Student: The target is a CRP-like cAMP-binding protein from Pseudonocardiaceae: MRCDAGRVTGALCVTGNAGGVFHLCDGVVVAVESPGSPVAVVQDGAFAVAVGEVERCFVDESVDRAPRTADEGVASDLLLSETARRLDVLASLPFPLAPYRDRVVAAPGTEAAALTARQREIVAHATGRRTARDLAFVVGRSLYSVTVEISRMLGGGLLEIATPATSFGFSHWGLTSLRPRKAATQASGRFLDQSTSLPIRRRGEPGRHSGIV

The starting design is a minibinder of 93 residues: MRFIQVSEFVLIQVAGDEVTVYSALPLTPEVQRAFREFMEELPVESMTEEIEHIEGEPYVDARIVFRVPEEEADELAEEVERRLRAVLEELAR

Backbone model:
């Protein structure tokens, strides 16, 4: 049942926060680069891409050199299965966590002596300004393992989501009044992208495609 | 497609004719000036921003999309990187 896409050589590019590049050689993923992954393991990179915001995917066959890796790579269908398994593990945890958006802080009363070594390392850096991705980079561990641990710690009351304090609703710093000069002739219609090939990011009016934004 | 990780809080993504900035920076005059200069001087197609207060301090979560011909995208990304690194240096003082 595997499709011919499993025989691709080149780069599968995924845009979005944080996105990534899957380097393929004859349907085998030999490397994954992602700003969401502090480690160079293919499975960890794939998870970092999949748990993020995916905007577009495309293949660039002109990329014929993968980054060097010591591994022989992972067949693309096996990588998809493992990634799906990891996402299912996260979905089964009682505390949903957005690894690129939710910031965490140690809960009041959390005592370092009662924590495992991994938990202490996370708590030491959980200042209220860091997401799971930020913490994974600080401690040098896979995004998956850190995200799972943080979700369990949230469920156990050892961490809390840092709550946005504002109830006032409006920015007073002026950036909301700025408009792109070049995009102004198109920008008022940007929510309505129409007419080209990929009518994607609309939240109201019928699609128009001259810009995919 | 390529990435420029400017800091823990600032990512630049280059994909074809699109350069995108994802950022989560404190709301300061330096950040405001940098974003205003982007809007005034560079080919910004769209900007989405949200202000959050974390422990009493305001932060800007922003997504800024620039559009240029694909052959100019790397040069634009380098200029955007340079400006954002300058802002980060100012914030570190």
């Amino acid at each position: 049942m595997r499709c011919d896409a499993g025989r691709v050589t080149g780069a599968l590019c995924v845009t979005g926060n944080a996105g990534g590049v899957f380097h393929l050689c004859d349907g085998v993923v030999v490397a994954v680069e992602s700003p969401g992954s502090p480690v160079a393991v293919v499975q960890d990179g794939a998870f970092a891409v999949a748990v993020g915001e995916v905007e577009r995917c495309f293949v660039d066959e002109s990329v014929d050199r993968a980054p060097r890796t010591a591994d022989e790579g992972v067949a693309s269908d096996l990588l998809l299965s493992e990634t799906a398994r990891r996402l299912d593990v996260l979905a089964s945890l009682p505390f949903p966590l957005a690894p690129y958006r939710d910031r965490v802080v140690a809960a009041p009363g959390t005592e370092a002596a009662a924590l495992t070594a991994r938990q202490r390392e996370i708590v030491a850096h959980a200042t209220g300004r860091r997401t799971a991705r930020d913490l994974a980079f600080v401690v040098g561990r896979s995004l998956y393992s850190v995200t799972v641990e943080i979700s369990r710690m949230l469920g156990g009351g050892l961490l809390e989501i840092a709550t946005p304090a504002t109830s006032f609703g409006f920015s007073h710093w002026g950036l909301t009044s700025l408009r792109p000069r070049k995009a102004a002739t198109q920008a008022s219609g940007r929510f309505l992208d129409q007419s080209t090939s990929l009518p994607i990011r609309r939240r109201g009016e019928p699609g128009r495609h001259s810009g995919i934004v | 497609m390529r990435f420029i990780q400017v800091s823990e809080f600032v990512l630049i993504q280059v994909a074809g004719d699109e350069v995108t900035v994802y950022s989560a920076l404190p709301l300061t005059p330096e950040v405001q000036r940098a974003f205003r200069e982007f809007m005034e001087e560079l080919p910004v197609e769209s900007m989405t921003e949200e202000i959050e207060h974390i422990e009493g301090e305001p932060y800007v979560d922003a997504r800024i999309v620039f559009r240029v011909p694909e052959e100019e995208a790397d040069e634009l990304a380098e200029e955007v990187e340079r400006r954002l690194r300058a802002v980060l240096e100012e914030l570190a003082r």

How does it sit on the target?

Tutor: Every structure here is predicted, and every binding outcome is inferred from those structures, with nothing measured. The binder's M1, F3, L11 and Q13 cover a target patch that includes C13, T15, G19, G20 and P35. Binder Q5 and E8 hydrogen-bond to target R133, while binder E18, D61 and R63 form salt bridges with target R56, R103 and E55, respectively. Several binder side chains, including F35, I51 and V60, gather around target W173.

Student: What does P to V at position 58 do?

Tutor: P58, in the binder's fifth strand, has no lasting contact with the target. The design scores above the start and becomes the parent, the best design so far, on which replacements are made. Valine makes no lasting contact either, but the binder shifts and its I51 meets target F168. Unlike proline, valine has a backbone NH and suits a strand, so the benefit may be indirect.

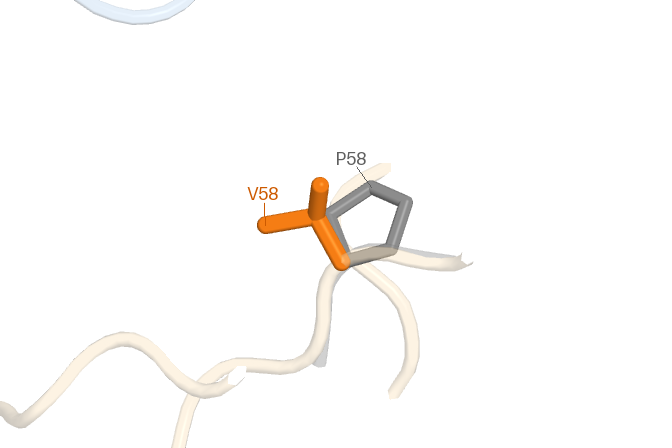
P to V at position 58, with the old side chain gray and the new one orange; target residues, blue in other close-ups, are too distant to appear. The close-ups each come from a single predicted structure, whose polar contacts are dashed; the description keeps to bonds found in a majority of the models.

Student: And E to G at position 49?

Tutor: E49, in the binder's fourth strand, only grazes target F170 and S171. By the model, this design is far more likely to bind, and it is the new parent. The pose moves, and binder G49, I51 and H53 form backbone hydrogen bonds with target F170, F168 and T166, respectively. Removing the side chain probably lets the two strands come close enough to pair.

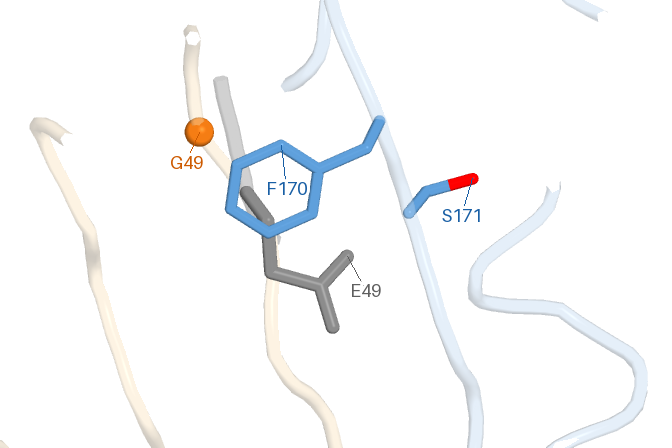
E to G at position 49, beside target F170 and S171.

Student: What about I to V at position 51, on that same strand?

Tutor: Besides its backbone bond, binder I51 rests against target F168 and F170. The design scores about level with the parent, so isoleucine stays. Valine keeps the bond and the F170 contact but no longer packs against F168, and binder F9 leaves target R130. The backbone pairing may matter more than one methyl group.

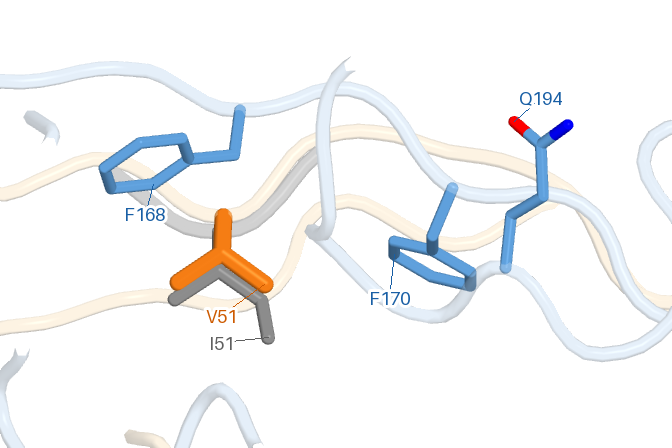
I to V at position 51, with target F168, F170 and Q194.

Student: How does E to N at position 55 fare?

Tutor: The binder's E55 lies in a loop, just brushing target V105, T127 and G128. Predicted binding hardly changes, and the parent stands. Asparagine still skims T127 and G128, which suggests that the charge contributes little at this fringe.

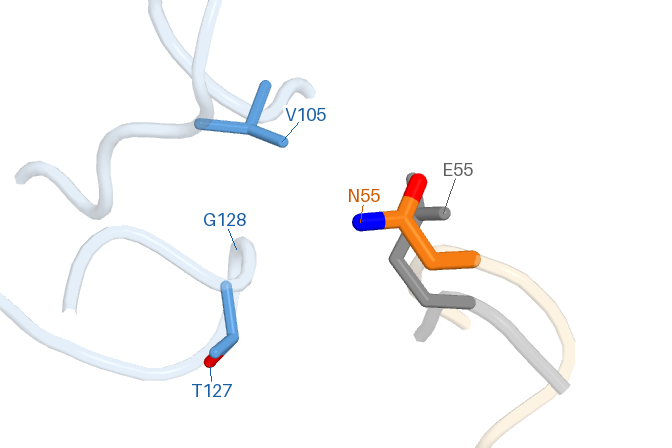
E to N at position 55, near target V105, T127 and G128.

Student: What happens with E to Y at position 52?

Tutor: In the fourth strand, binder E52 forms a salt bridge with target R103 and leans on target P164. This design scores above the parent and takes its place, keeping V58 and G49. Tyrosine lies against target R103, A162, T163 and P164, and its broad ring plausibly suits that surface better than a charge does.

The pose also shifts. Binder M47 takes over from G49 in bonding to the backbone of target F170, and it touches target F168. Binder Q13 gains a hydrogen bond to the backbone of target A18, while binder E18 and Y22 lose target R56 and G16, respectively.

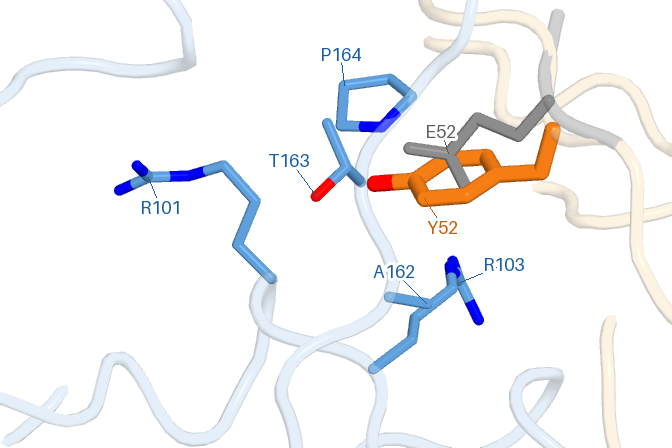
E to Y at position 52, with the old binder overlaid on the new pose, among target R101, R103, A162, T163 and P164.

Student: What comes of F to W at position 3?

Tutor: F3, in the binder's first strand, covers target G19, G20 and P35. The model finds this design about as likely to bind, so phenylalanine remains. Tryptophan touches target G20, E33, S34 and P35. Binder A15 gains a backbone hydrogen bond to target R56, while binder E8 loses its bond to target R133. The larger ring seems merely to trade contacts.

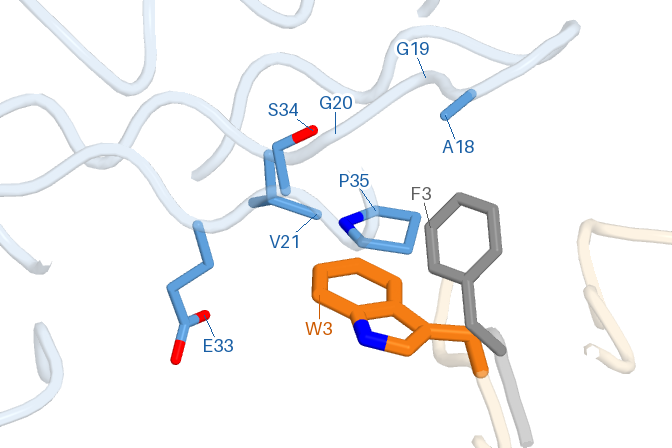
F to W at position 3, with target residues including G19, G20, E33, S34 and P35.

Student: And M to L at position 1?

Tutor: Binder M1 sits against target C13, V14 and T15. The result is roughly a tie, and the parent is kept. Leucine contacts target C13, T15 and V21, so either hydrophobic side chain appears to serve. Binder E18 and E50 gain salt bridges to target R56 and R101, while binder Q13 loses its bond to target A18.

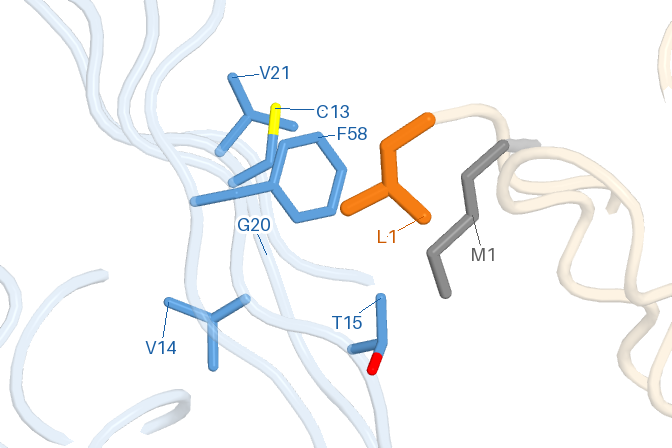
M to L at position 1, with target residues including C13, V14, T15 and V21.

Student: What does I to L at position 51 do?

Tutor: In the current parent, binder I51 pairs with the backbone of target A165 and T166 and packs against T166 and F168. The design scores much the same and is not carried forward. Leucine loses F168 but keeps the rest, and binder E18 regains target R56. The preserved backbone bonds probably explain the tolerance.

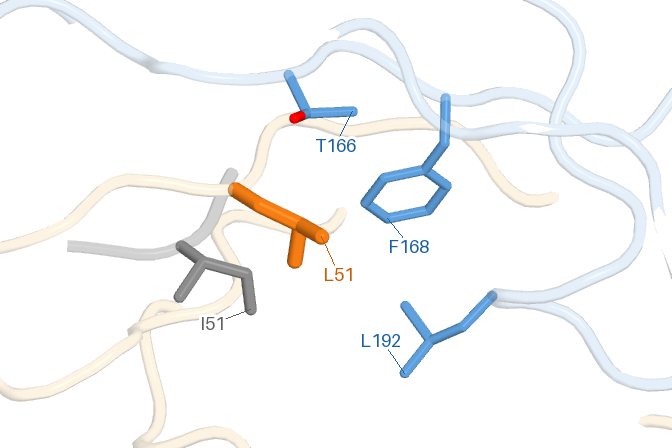
I to L at position 51, with target T166, F168 and L192.

Student: And I to V at position 51, on this parent?

Tutor: Binder I51 starts from those same contacts with target A165, T166 and F168. Again the prediction is about even, and isoleucine stays. Valine retains all of them, and the bridge from binder E18 to target R56 returns. The exact shape of this branched side chain seems unimportant.

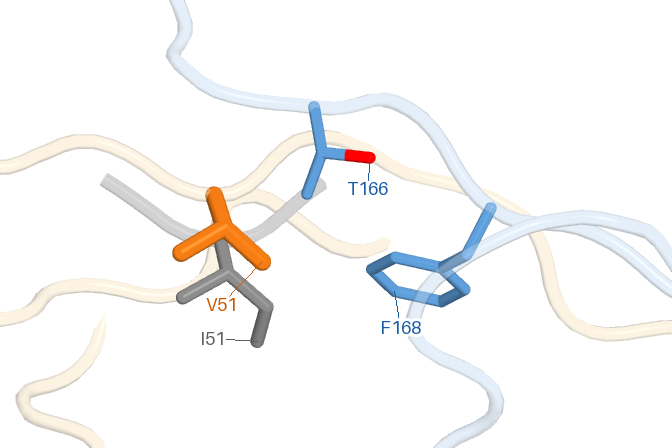
I to V at position 51, with target T166 and F168.

Student: How about E to Q at position 45?

Tutor: E45, early in the binder's fourth strand, has only glancing contact with target F170, S171 and H172. This design is about as likely to bind, by the model, so the parent holds. Glutamine makes a backbone bond with H172, and binder E18 bridges to target R56, but these additions bring no evident benefit.

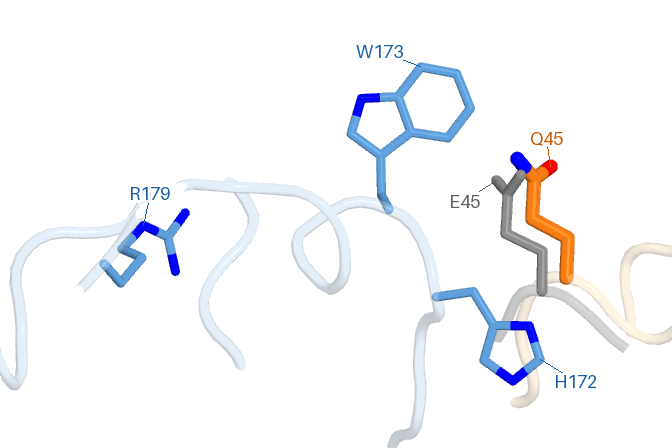
E to Q at position 45, near target H172, W173 and R179.

Student: What follows from R to F at position 63?

Tutor: R63, in the binder's fifth strand, forms a salt bridge with target E55. The design scores on a par with the parent, which stays. Phenylalanine hardly reaches that glutamate. Binder F9, E18 and Y22 gain contacts with target D134, R56 and G16, respectively, while binder I54 loses target R129. The original bridge may be dispensable, or the gains may offset its loss.

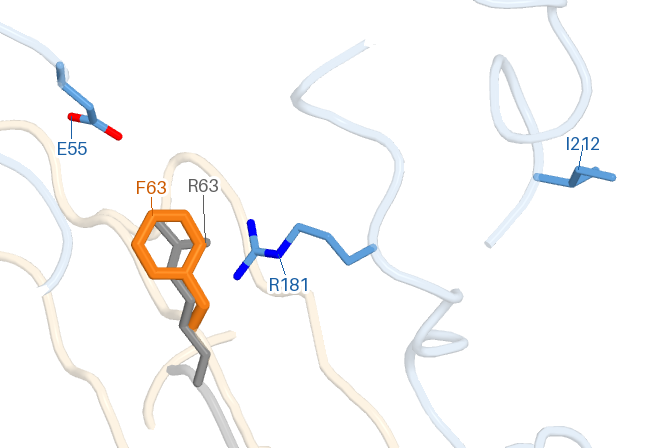
R to F at position 63, with target E55, R181 and I212.

Student: What about E to P at position 45?

Tutor: Binder E45, as before, only skirts target F170, S171 and H172. There is no real change in predicted binding, and glutamate is retained. Proline has no persistent target contact, the pose shifts, and binder E18 again reaches target R56. Since glutamine is tolerated too, this position probably asks little of its side chain.

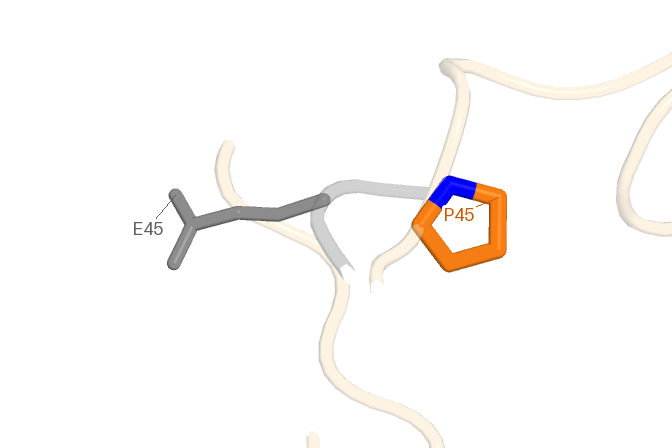
E to P at position 45, with the old binder overlaid on the new pose and no target residue near enough to draw.

Student: And F to A at position 9?

Tutor: F9, in a binder loop, lies against target R129 and R130. The design scores far below the parent and is set aside. Alanine holds no contact, and the binder shifts. Its A24 loses a backbone hydrogen bond to target R129, and its E8 approaches the like charge of target D134. New links from binder E18 and Y59 to target R56 and R129 do not compensate. The ring likely anchors this loop against the long arginine side chains.

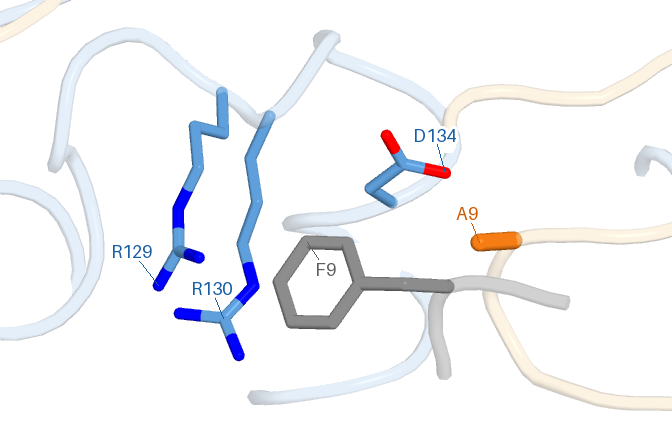
F to A at position 9, with target R129, R130 and D134.

Student: How does A to L at position 15 fare?

Tutor: A15, in the binder's second strand, lightly touches target T15 and R56. By the model, the design is much less likely to bind, so alanine stays. Leucine packs against target T15 and F58, and those contacts alone do not explain the drop. One possibility is that it is too bulky for the space.

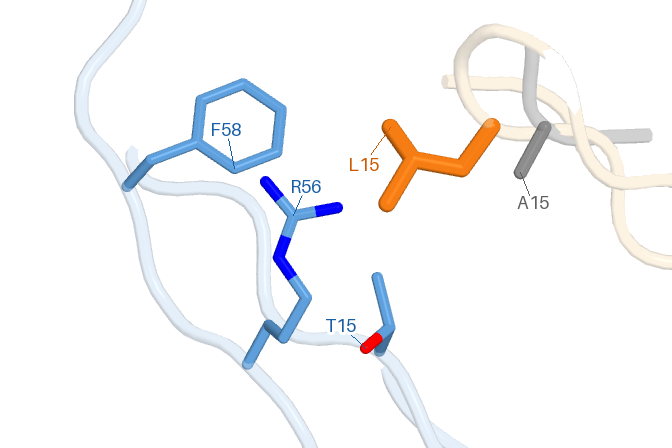
A to L at position 15, with target T15, R56 and F58.

Student: What does F to D at position 9 do?

Tutor: It replaces the binder ring that rests on target R129 and R130. This design scores far below the parent and is dropped. Aspartate does form a salt bridge with R129. Taken with the alanine result, that suggests the site needs broad packing, which an opposite charge cannot replace.

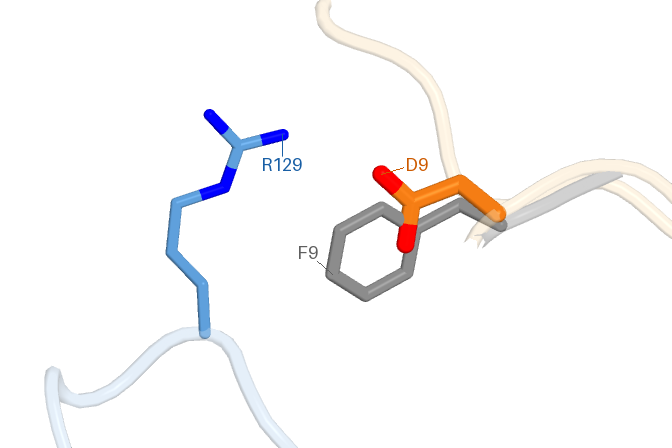
F to D at position 9, with the old binder overlaid on the new pose, beside target R129.

Student: And Y to F at position 22?

Tutor: Y22, in the binder's third strand, contacts target N17. The two designs score about alike, and tyrosine is kept. Phenylalanine makes the same contact, so the hydroxyl appears to add little.

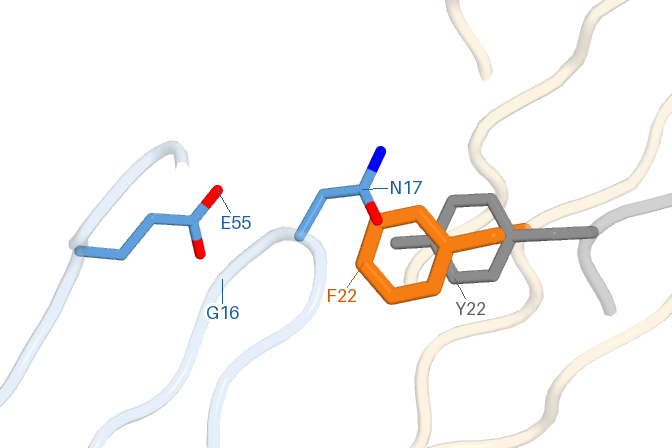
Y to F at position 22, with target G16, N17 and E55.

Student: What happens with F to A at position 3?

Tutor: Binder F3 spans target G19, G20 and P35. The model rates this design less likely to bind, and the parent remains. Alanine reaches only P35, and the pose shifts. Binder M1 picks up target G20, but binder E8 loses its bond to target R133 and binder Q13 comes off target T15. As tryptophan is tolerated, a large flat ring probably helps to cover these glycines.

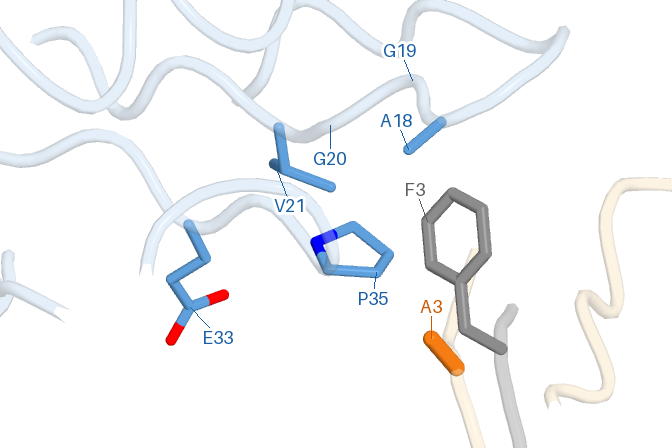
F to A at position 3, with target residues including G19, G20 and P35.

Student: Which design is best overall?

Tutor: The one combining P to V at position 58, E to G at position 49 and E to Y at position 52. It scores far above the start, and its interface is predicted with confidence: MRFIQVSEFVLIQVAGDEVTVYSALPLTPEVQRAFREFMEELPVESMTGEIYHIEGEVYVDARIVFRVPEEEADELAEEVERRLRAVLEELAR

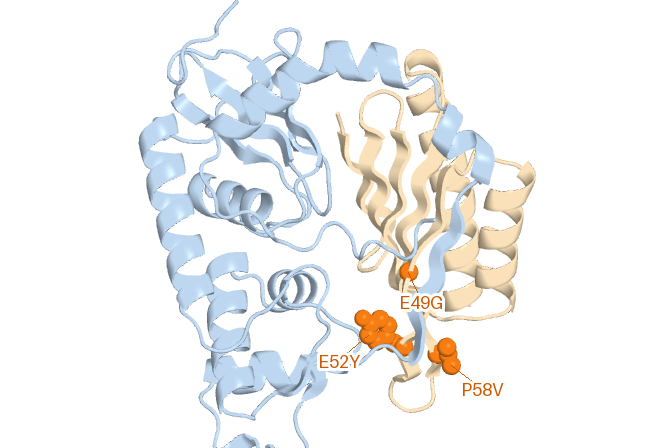
The final complex, with the target pale blue, the binder pale orange and the replacements at positions 49, 52 and 58 as orange spheres.

Student: So what does this target want from a binder?

Tutor: The predictions favor a fourth strand whose positions 47, 49 and 51 pair with the target backbone from A165 to F170. They prefer glycine to glutamate at binder position 49, valine to proline at 58, and tyrosine at 52 against target R103 and P164. They also favor aromatic rings at binder position 9, against target R129 and R130, and at position 3, over target G20 and P35.

Binder position 51 accepts isoleucine, valine or leucine, and positions 1, 22, 45, 55 and 63 tolerate the replacements tried. The predictions argue against swapping the ring at 3 or 9 for a small side chain, even an acidic one at 9, and against enlarging the alanine at 15 to leucine.